# Fitting a minibinder to the loops of a Knr4/Smi1-like protein

The site on this Knr4/Smi1-like domain-containing protein from Cystobacterineae posed a mixed chemical problem. Aromatic rings and prolines offered nonpolar surface to bury, while neighboring loops and a charged tail presented polar groups that needed partners wherever water was displaced.

Target sequence: MLDGLDCRAMAAITNIATQIRQHWLERHLNVQPVAMKELVDAWRSLPGVLPEEYEAFLRIAGLPTDEDAQGFRFWLPGELRATADVLRDAGYGCNATEASVIFVDYFQQSWWYALWVSGPWKGYVSLVLGTKSGNDPRFPLGSLEEFLLAYIKDDEEFLCRGMPKKGEER

Starting binder sequence: MVKVYDYKNGSKIIYTKDGDEVIVEIKVKKPDGEVLEFVVDNSKEGIKELKKIAELVYKLMVENKDLGDLLELYSNINFIIDELLE

Backbone model:
């Protein structure tokens, strides 16, 4: 059973999942239902426990089969991977001790978004950028709900928080 | 070449590159108002110190749940480390 605060979080995720589905349908994306058995099975090879909010999101919204016009692609259950594995396969390091799972990429994997499943940011979505040094990609943005709201609104300031700033040259 | 990174919370990075030598000056403004100042170079010891500074900022992020300027400071320190290791 969720904590008392989590009742509001589940109601909020249900509402945003409905909006996401409508958002995708209005943009003529091929939205397919997600079989919960496939999600549960896929999660057996992933770290942590399948987050209830993520499961609820997928159950209500489904997933498009293609990236959207903005360049965001939500990964199907069979594509879900631990952040460390994605970064390693891309030639980057990851020295984080906490676990997260990549569930979205931007513009052909130019960068990623991950859902934390352990640690102080558990339940948060992070921006994930690759670095050659292997520095920890710990750029938490907000809850899954906040990320999904930012996605619908195309809130670039939220979605790119953590991107390195260019310094002012003197 | 000098690059200056200013943050709304009062933190600051000054990155100075002169040929192959890099000096990084970092001012970390803690939420309690304390100011910590560091000066490092691009030596192995300097880069090790930068990693410690990044970990300090990360701990401040966690303790204060600050996903604004402390997150941005943390991000920029880490990308400077990556650049220096290339």
């Amino acid at each position: 059973m969720l904590d008392g605060l989590d009742c509001r979080a589940m109601a909020a995720i249900t509402n945003i999942a409905t909006q996401i589905r409508q958002h995708w349908l209005e943009r003529h994306l091929n939205v397919q239902p997600v079989a919960m058995k496939e999600l549960v099975d896929a999660w057996r090879s992933l770290p942590g426990v399948l987050p209830e909010e993520y499961e609820a999101f997928l159950r209500i919204a489904g997933l498009p089969t293609d990236e959207d016009a903005q360049g965001f692609r939500f990964w199907l259950p069979g594509e879900l991977r631990a952040t460390a594995d994605v970064l390693r396969d891309a030639g980057y390091g990851c020295n984080a001790t906490e676990a997260s799972v990549i569930f979205v990429d931007y513009f052909q994997q130019s960068w990623w978004y991950a859902l934390w499943v352990s640690g102080p940011w558990k339940g948060y979505v992070s921006l994930v950028l690759g670095t050659k040094s292997g520095n920890d990609p710990r750029f938490p943005l907000g809850s899954l709900e906040e990320f999904l709201l930012a996605y619908i609104k195309d809130d670039e300031e939220f979605l790119c928080r953590g991107m390195p700033k260019k310094g002012e040259e003197r | 070449m000098v690059k200056v990174y200013d943050y709304k919370n009062g933190s600051k990075i000054i990155y100075t590159k002169d040929g192959d030598e890099v000096i990084v000056e970092i001012k970390v403004k803690k939420p309690d108002g304390e100011v910590l100042e560091f000066v490092v170079d691009n030596s192995k010891e300097g880069i090790k110190e930068l990693k410690k500074i990044a970990e300090l900022v990360y701990k401040l992020m966690v303790e204060n749940k600050d996903l604004g300027d402390l997150l941005e400071l943390y991000s920029n320190i880490n990308f400077i480390i990556d650049e220096l290791l290339e």

All structures and outcomes were computed rather than measured, with changes in binding inferred from how a structure predictor rated each variant's interface.

The 86-residue binder laid its first strand along the target's tail and set two helices against the surface around target Trp121 and Phe139. Each variant was compared with the baseline, the best design up to that point. Below, residues numbered above 100 belong to the target, and all others to the binder.

## p.Tyr58Lys and p.Asn78Glu

In helix 1, Tyr58 hydrogen-bonded to target Trp121 and lay against it and Arg138. In helix 2, Asn78 touched Asn135 and bonded to it through the backbone. The variant ranked far lower and could not be placed reliably. Losing the ring or adding charges may have disturbed the fit.

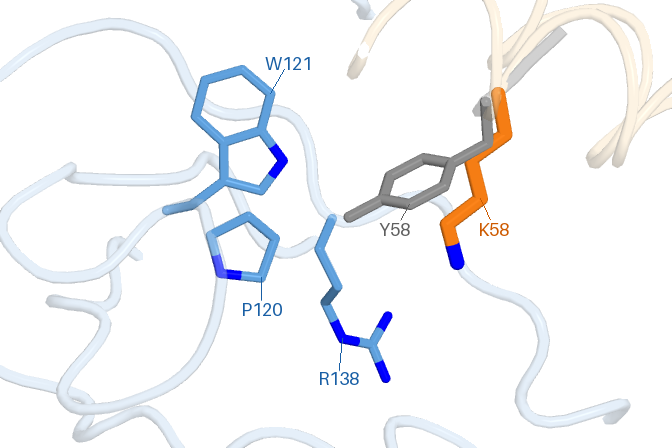
The p.Tyr58Lys swap, with the old side chain gray, the new one orange, and target Pro120, Trp121 and Arg138 blue. Here and below, any dashes link polar atoms that lie close in one sampled model; only those that persist from model to model count as bonds in the text.

## p.Lys51His, p.Ser75Tyr and p.Asp82Tyr

Lys51 in helix 1 had no lasting partner. Along helix 2, Ser75 met target Phe139 and Gly162, while Asp82 touched Thr131 and hydrogen-bonded to Ser133. Predicted affinity decreased sharply, and no dependable arrangement emerged. The tyrosines were perhaps too bulky for these short polar contacts.

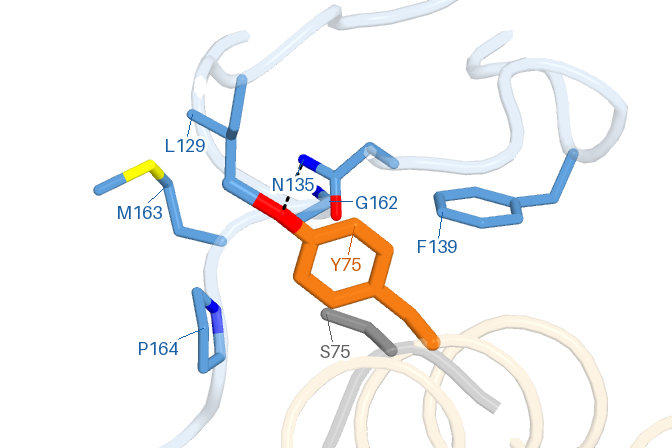
The p.Ser75Tyr swap near target Phe139, Gly162 and Pro164.

## p.Ile23Thr, p.Leu71Ala and p.Asn76Thr

Ile23 in strand 3 made no consistent contact. In helix 2, Leu71 rested on target Phe139 and Arg161, and Asn76 touched Pro164 and bonded to the Lys165 backbone. Predicted affinity was essentially unchanged, so the baseline stayed.

Ala71 kept only Phe139, and Thr76 disengaged. Some packing elsewhere was lost, although Asn78 gained a hydrogen bond to Asn135. Neither Leu71 nor Asn76 therefore seemed indispensable.

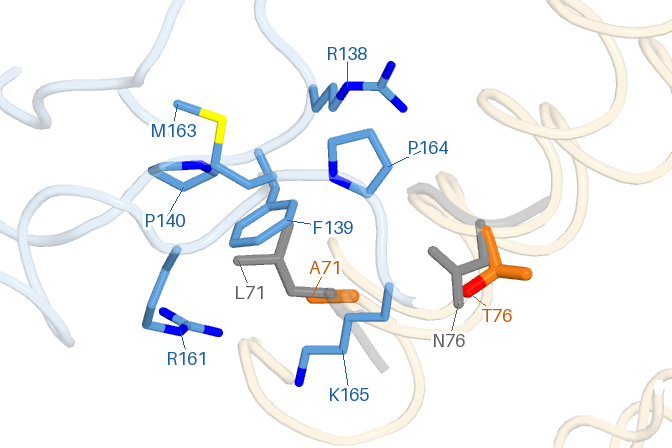
The p.Leu71Ala and p.Asn76Thr swaps with target Phe139, Arg161, Pro164 and Lys165.

## p.Asp6Leu, p.Leu71Ile and p.Phe79Met

Asp6 in strand 1 made a backbone hydrogen bond to target Lys165 and sat near the like-charged Glu168. Leu71 touched Phe139 and Arg161, and Phe79 in helix 2 nestled among Leu129, Thr131, Phe139 and Pro164. These swaps were predicted to destabilize the complex severely, leaving its geometry uncertain. Since position 71 had accepted alanine, losing the Phe79 ring was a plausible cause, though not an isolated one.

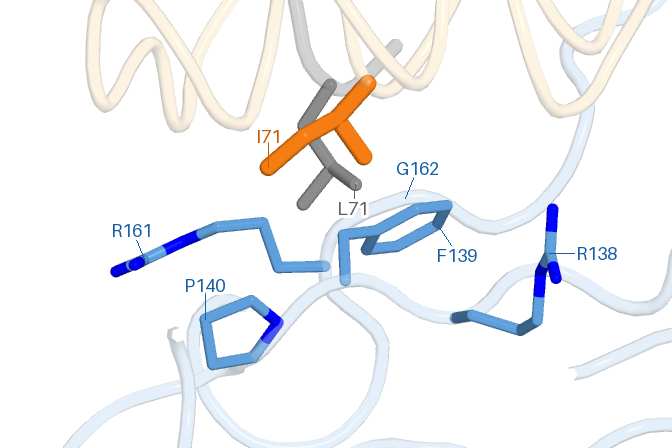
The p.Leu71Ile swap beside target Phe139 and Arg161.

## p.Phe79His and p.Glu86Trp

Phe79 occupied that largely nonpolar patch, whereas the terminal Glu86 only grazed target Lys132. This variant ranked lower. His79 retained just Pro164, Trp86 found no regular partner, and Asp6 lost its bond to Lys165. The smaller, more polar histidine probably covered the patch less well.

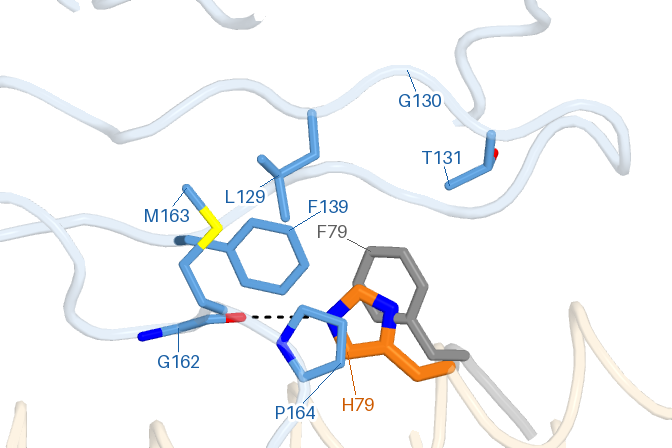
The p.Phe79His swap among target Leu129, Thr131, Phe139 and Pro164.

## p.Val2Ile, p.Lys65Asp and p.Leu67Tyr

Val2 in strand 1 paired backbones with target Arg170. In the loop between the helices, Lys65 bonded to the Pro120 backbone and leaned on Trp121, while Leu67 sat among Trp121, Tyr124, Pro140 and Leu141. The combination was expected to reduce affinity greatly and gave no trustworthy placement. Tyrosine may have crowded the hydrophobic cluster, and aspartate could not donate a hydrogen bond as lysine could.

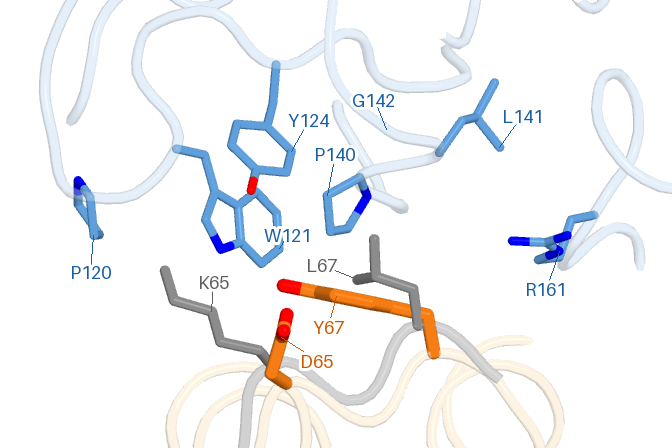
The p.Leu67Tyr and p.Lys65Asp swaps near target Pro120, Trp121, Tyr124 and Pro140.

## p.Lys3His, p.Glu72Asp and p.Asn76Tyr

Lys3 in strand 1 lay against target Glu169. Glu72 in helix 2 formed a salt bridge with Lys165, whose backbone bonded to Asn76. Predicted affinity decreased steeply, with the new contacts unresolved. A shorter acid and a bulky ring might have displaced the target's tail.

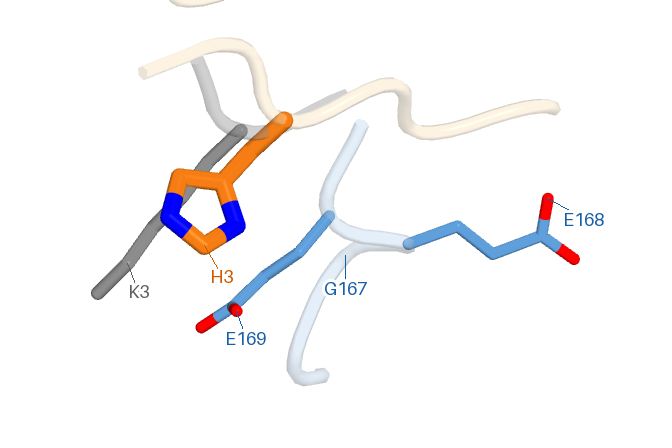
The p.Lys3His swap alongside target Gly167, Glu168 and Glu169.

## p.Tyr58Phe, p.Tyr74Ile and p.Asp82Phe

Tyr58 hydrogen-bonded to target Trp121, and Asp82 to Ser133. Tyr74 in helix 2 bonded to Arg138 and touched Phe139. The variant ranked much lower and lacked a convincing binding mode. Each swap removed a hydrogen-bonding group, and their combined loss was a likely reason.

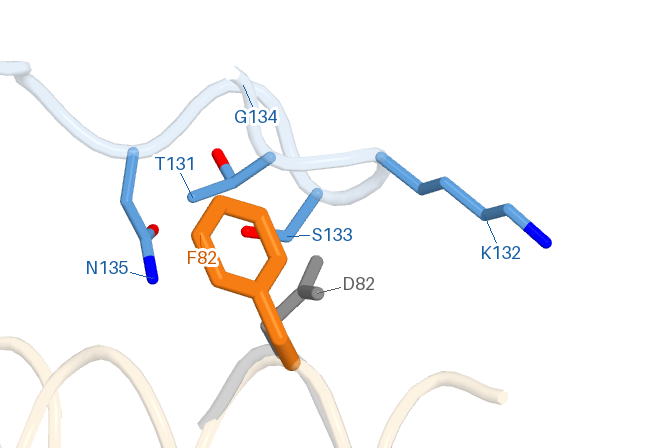
The p.Asp82Phe swap, overlaid on the baseline pose, with target Thr131, Lys132 and Ser133.

## p.Val2Tyr, p.Val62Phe and p.Leu67Ile

Val2 paired with target Arg170, Val62 in helix 1 touched Pro120 and Trp121, and Leu67 filled the adjacent cluster. A large decrease in predicted affinity followed, and the binder's position became unclear. Extra bulk at 62 or altered branching at 67 could have spoiled the fit around Trp121.

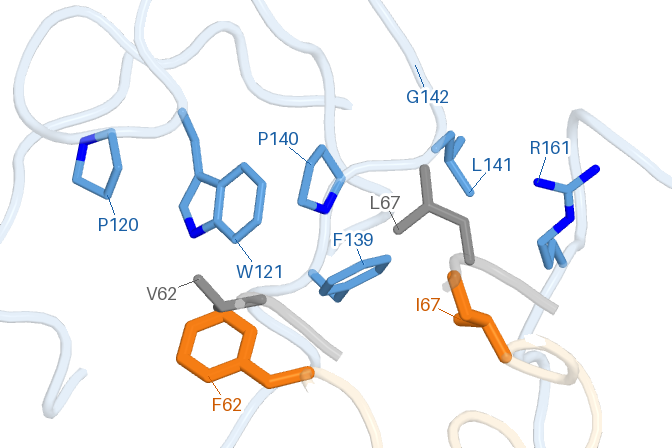
The p.Leu67Ile and p.Val62Phe swaps with target Pro120, Trp121, Pro140 and Leu141.

## p.Glu55Ala, p.Asp82Glu and p.Leu85Asn

Glu55 in helix 1 formed a salt bridge with target Arg138, while Asp82 and Leu85, late in helix 2, both met Ser133. Together the swaps were predicted to destabilize the complex greatly. No reliable structure showed why, although changing both partners of Ser133 may have loosened that loop.

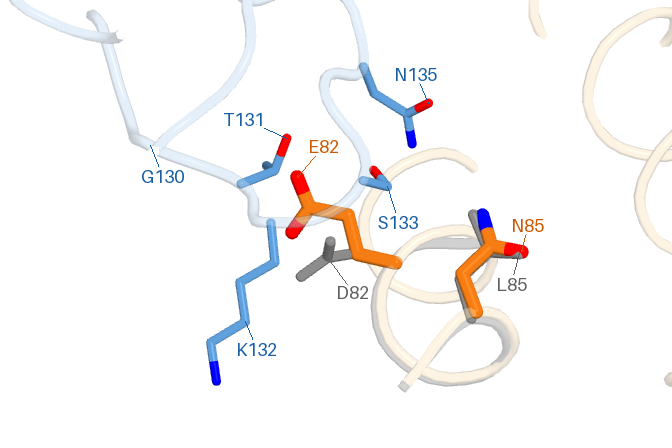
The p.Asp82Glu and p.Leu85Asn swaps, overlaid on the baseline pose, near target Thr131, Lys132 and Ser133.

## p.Tyr7Glu and p.Leu67Phe

Tyr7 in strand 1 brushed target Lys165, and Leu67 sat in the Trp121 cluster. The pair ranked far lower, without a settled orientation. Tyrosine, isoleucine and phenylalanine at 67 had all accompanied large losses, suggesting that leucine's shape mattered, though none was tested alone.

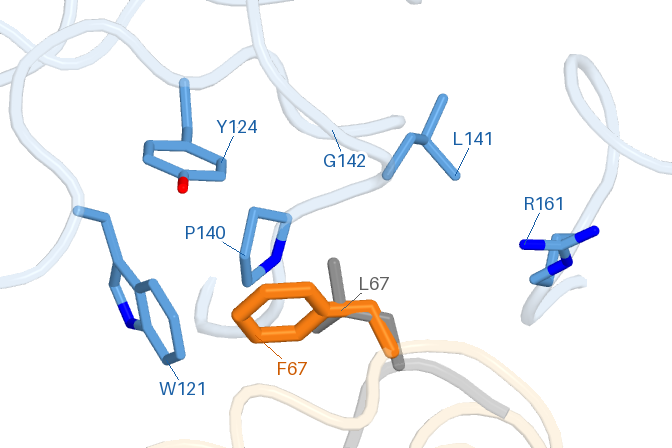
The p.Leu67Phe swap among target Trp121, Tyr124, Pro140 and Leu141.

## p.Glu55Met, p.Asn76Asp and p.Glu86Asp

Glu55 paired with target Arg138, Asn76 bonded to the Lys165 backbone, and Glu86 skimmed Lys132. This set was expected to reduce affinity substantially, and its contacts could not be assigned. Because threonine had been tolerated at 76, placing a charge there seemed a likelier problem than losing the amide.

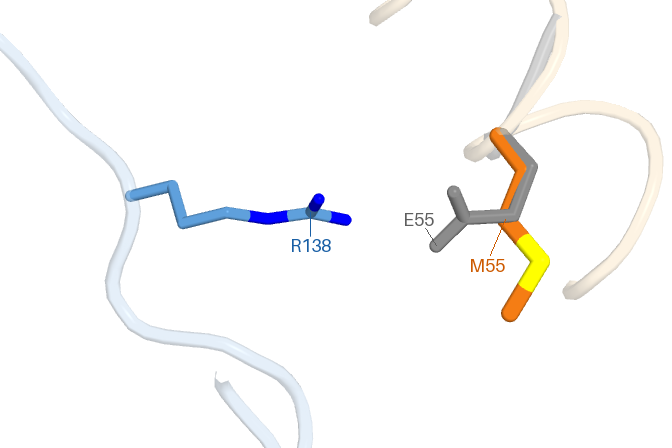
The p.Glu55Met swap, overlaid on the baseline pose, with target Arg138.

## p.Val28Ile, p.Asn76Thr and p.Asn78Asp

Val28 in strand 3 had no persistent contact, Asn76 met target Pro164 and Lys165, and Asn78 met Asn135. Predicted affinity decreased greatly, with no credible placement. Suspicion fell on the acid at 78, since p.Asn76Thr had been tolerated and Glu78 had also accompanied a large loss.

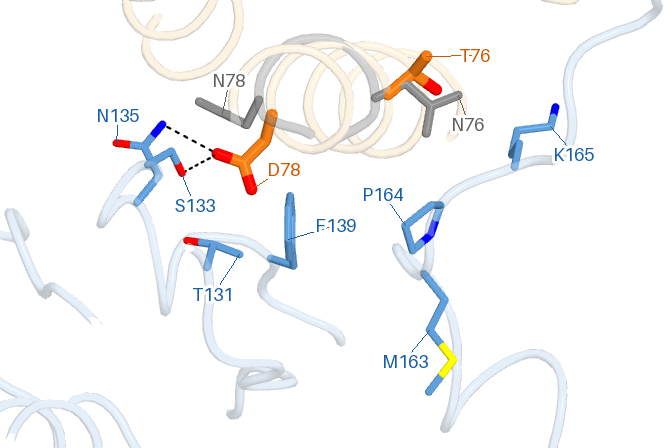
The p.Asn78Asp and p.Asn76Thr swaps near target Asn135, Phe139, Pro164 and Lys165.

## p.Lys65Leu and p.Tyr74Asp

Lys65 engaged target Pro120 and Trp121, while Tyr74 covered Arg138 and Phe139. The swaps were predicted to destabilize the complex strongly, and the interface was left undefined. Replacing a ring with a short acid beside Phe139 probably sacrificed packing, though the lost lysine may also have mattered.

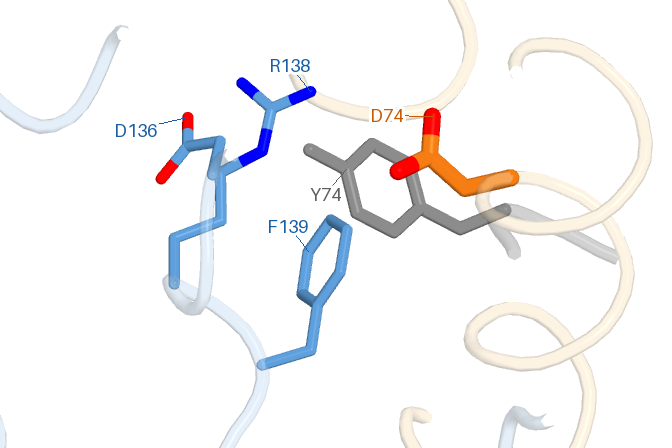
The p.Tyr74Asp swap beside target Asp136, Arg138 and Phe139.

## p.Lys3Leu and p.Asn78Ile

Lys3 rested on target Glu169, and Asn78 on Asn135. This pair was expected to enhance affinity, and both swaps entered the baseline.

Leu3 reached Gly167 as well as Glu169, and Val2 gained packing against Arg170. Asp6 lost its bond to Lys165 but also its unfavorable closeness to Glu168. Ile78 only grazed Asp136, which explained little. A closer fit along the tail or a more nonpolar helix face could have helped, but the two effects were not separated.

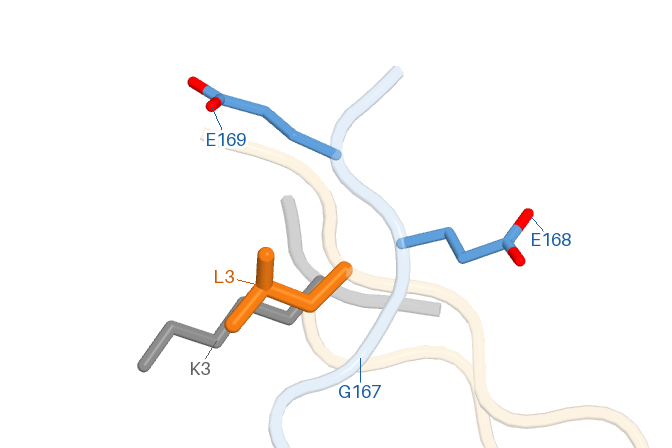
The p.Lys3Leu swap alongside target Gly167, Glu168 and Glu169.

## p.Leu60Glu and p.Ile80Met

Neither Leu60 in helix 1 nor Ile80 in helix 2 consistently touched the target. The variant ranked lower than the new baseline. The replacements also stayed out of contact, yet Glu55 parted from Arg138 and Tyr74 from Asp136, while strand 1 gained contacts with Lys165. Altered packing within the binder may have shifted its helices.

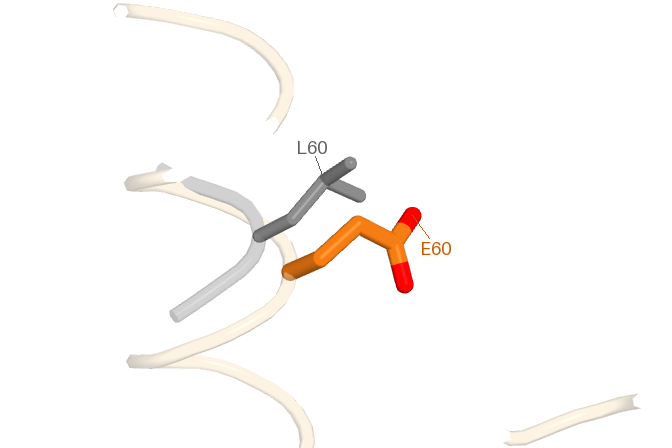
The p.Leu60Glu swap, with no target residue near enough to be drawn.

## p.Leu3Ile, p.Ile78Ala and p.Asp82Glu

Leu3 touched target Gly167 and Glu169, Ile78 brushed Asp136, and Asp82 held the loop from Thr131 to Ser133. Predicted affinity decreased. Ile3 kept only Gly167, Ala78 scarcely reached Asn135, and Glu55 and Tyr58 lost contacts with Arg138. Glu82 preserved the loop hydrogen bonds, so reduced packing or a shift to accommodate the longer acid might have been responsible.

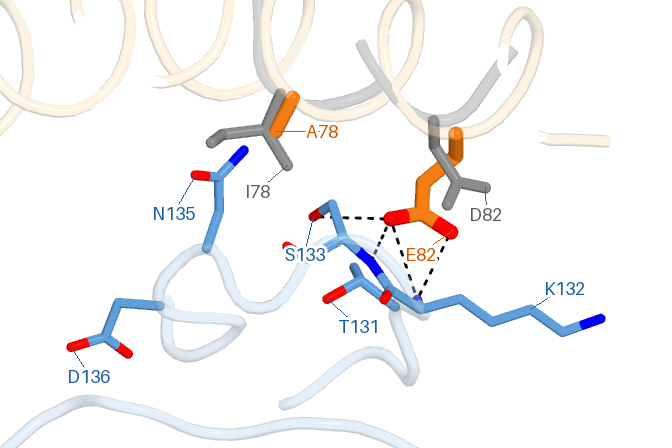
The p.Asp82Glu and p.Ile78Ala swaps with target Lys132, Ser133, Asn135 and Asp136.

## p.Lys51Glu, p.Glu72Gln and p.Glu86Asp

Lys51 lacked a regular partner, while Glu72 and Glu86 formed salt bridges with target Lys165 and Lys132, respectively. The swaps were predicted to stabilize the complex, and all three were carried forward.

Glu51 hydrogen-bonded to Asn135, Gln72 bonded to the Met163 backbone while resting on Lys165, and Asp86 kept the salt bridge. Leu67 gained a backbone bond to Arg161, and Asp6 regained its bond to Lys165. These bonds may together have outweighed the losses, which included the salt bridge between Glu55 and Arg138.

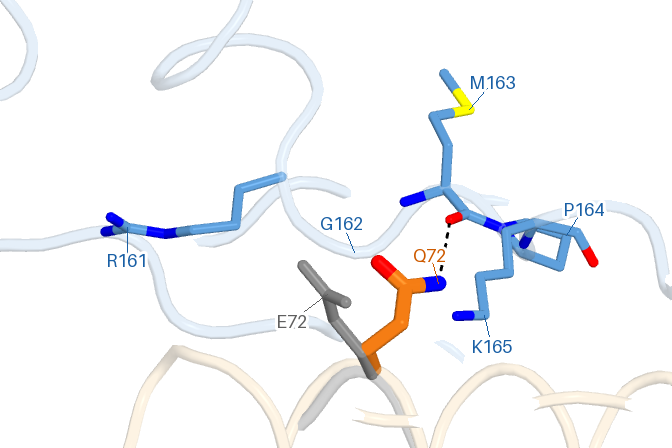
The p.Glu72Gln swap near target Met163, Pro164 and Lys165.

## The design with p.Lys3Leu, p.Lys51Glu, p.Glu72Gln, p.Asn78Ile and p.Glu86Asp

The best design overall carried these five swaps. It ranked far higher than the start and had a confidently predicted interface.

Final binder sequence: MVLVYDYKNGSKIIYTKDGDEVIVEIKVKKPDGEVLEFVVDNSKEGIKELEKIAELVYKLMVENKDLGDLLQLYSNIIFIIDELLD

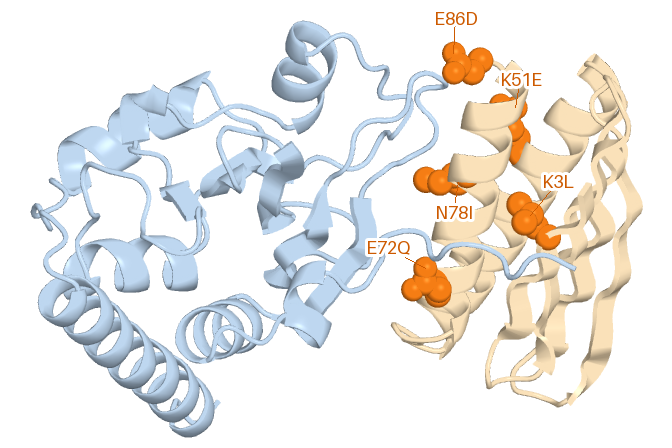
The whole final complex, with the target pale blue, the binder pale orange and the side chains that differ from the start as orange spheres.

## What the target wanted from a binder

The predictions favored a nonpolar center, with binder Leu67 in the cluster around target Trp121, Phe79 over Leu129, Phe139 and Pro164, and Ile78, which ended up against Asn135 and Phe139. Tyrosines at 58 and 74 offered both rings and hydrogen bonds. Because swaps always came in groups, each preference remained an inference.

Around that center, the favored design paired strand 1 with the target's tail through the Val2 and Val4 backbones, with leucine at 3. Neutral polar Gln72, Ser75 and Asn76 bonded to the target backbone, while acids at 51, 82 and 86 met the loop from Lys132 to Asn135.

The predictions disfavored variants that replaced Leu67 or Phe79, removed the tyrosines at 58 or 74, put bulky rings at 62, 75, 76 or 82, or placed acids at 76 or 78.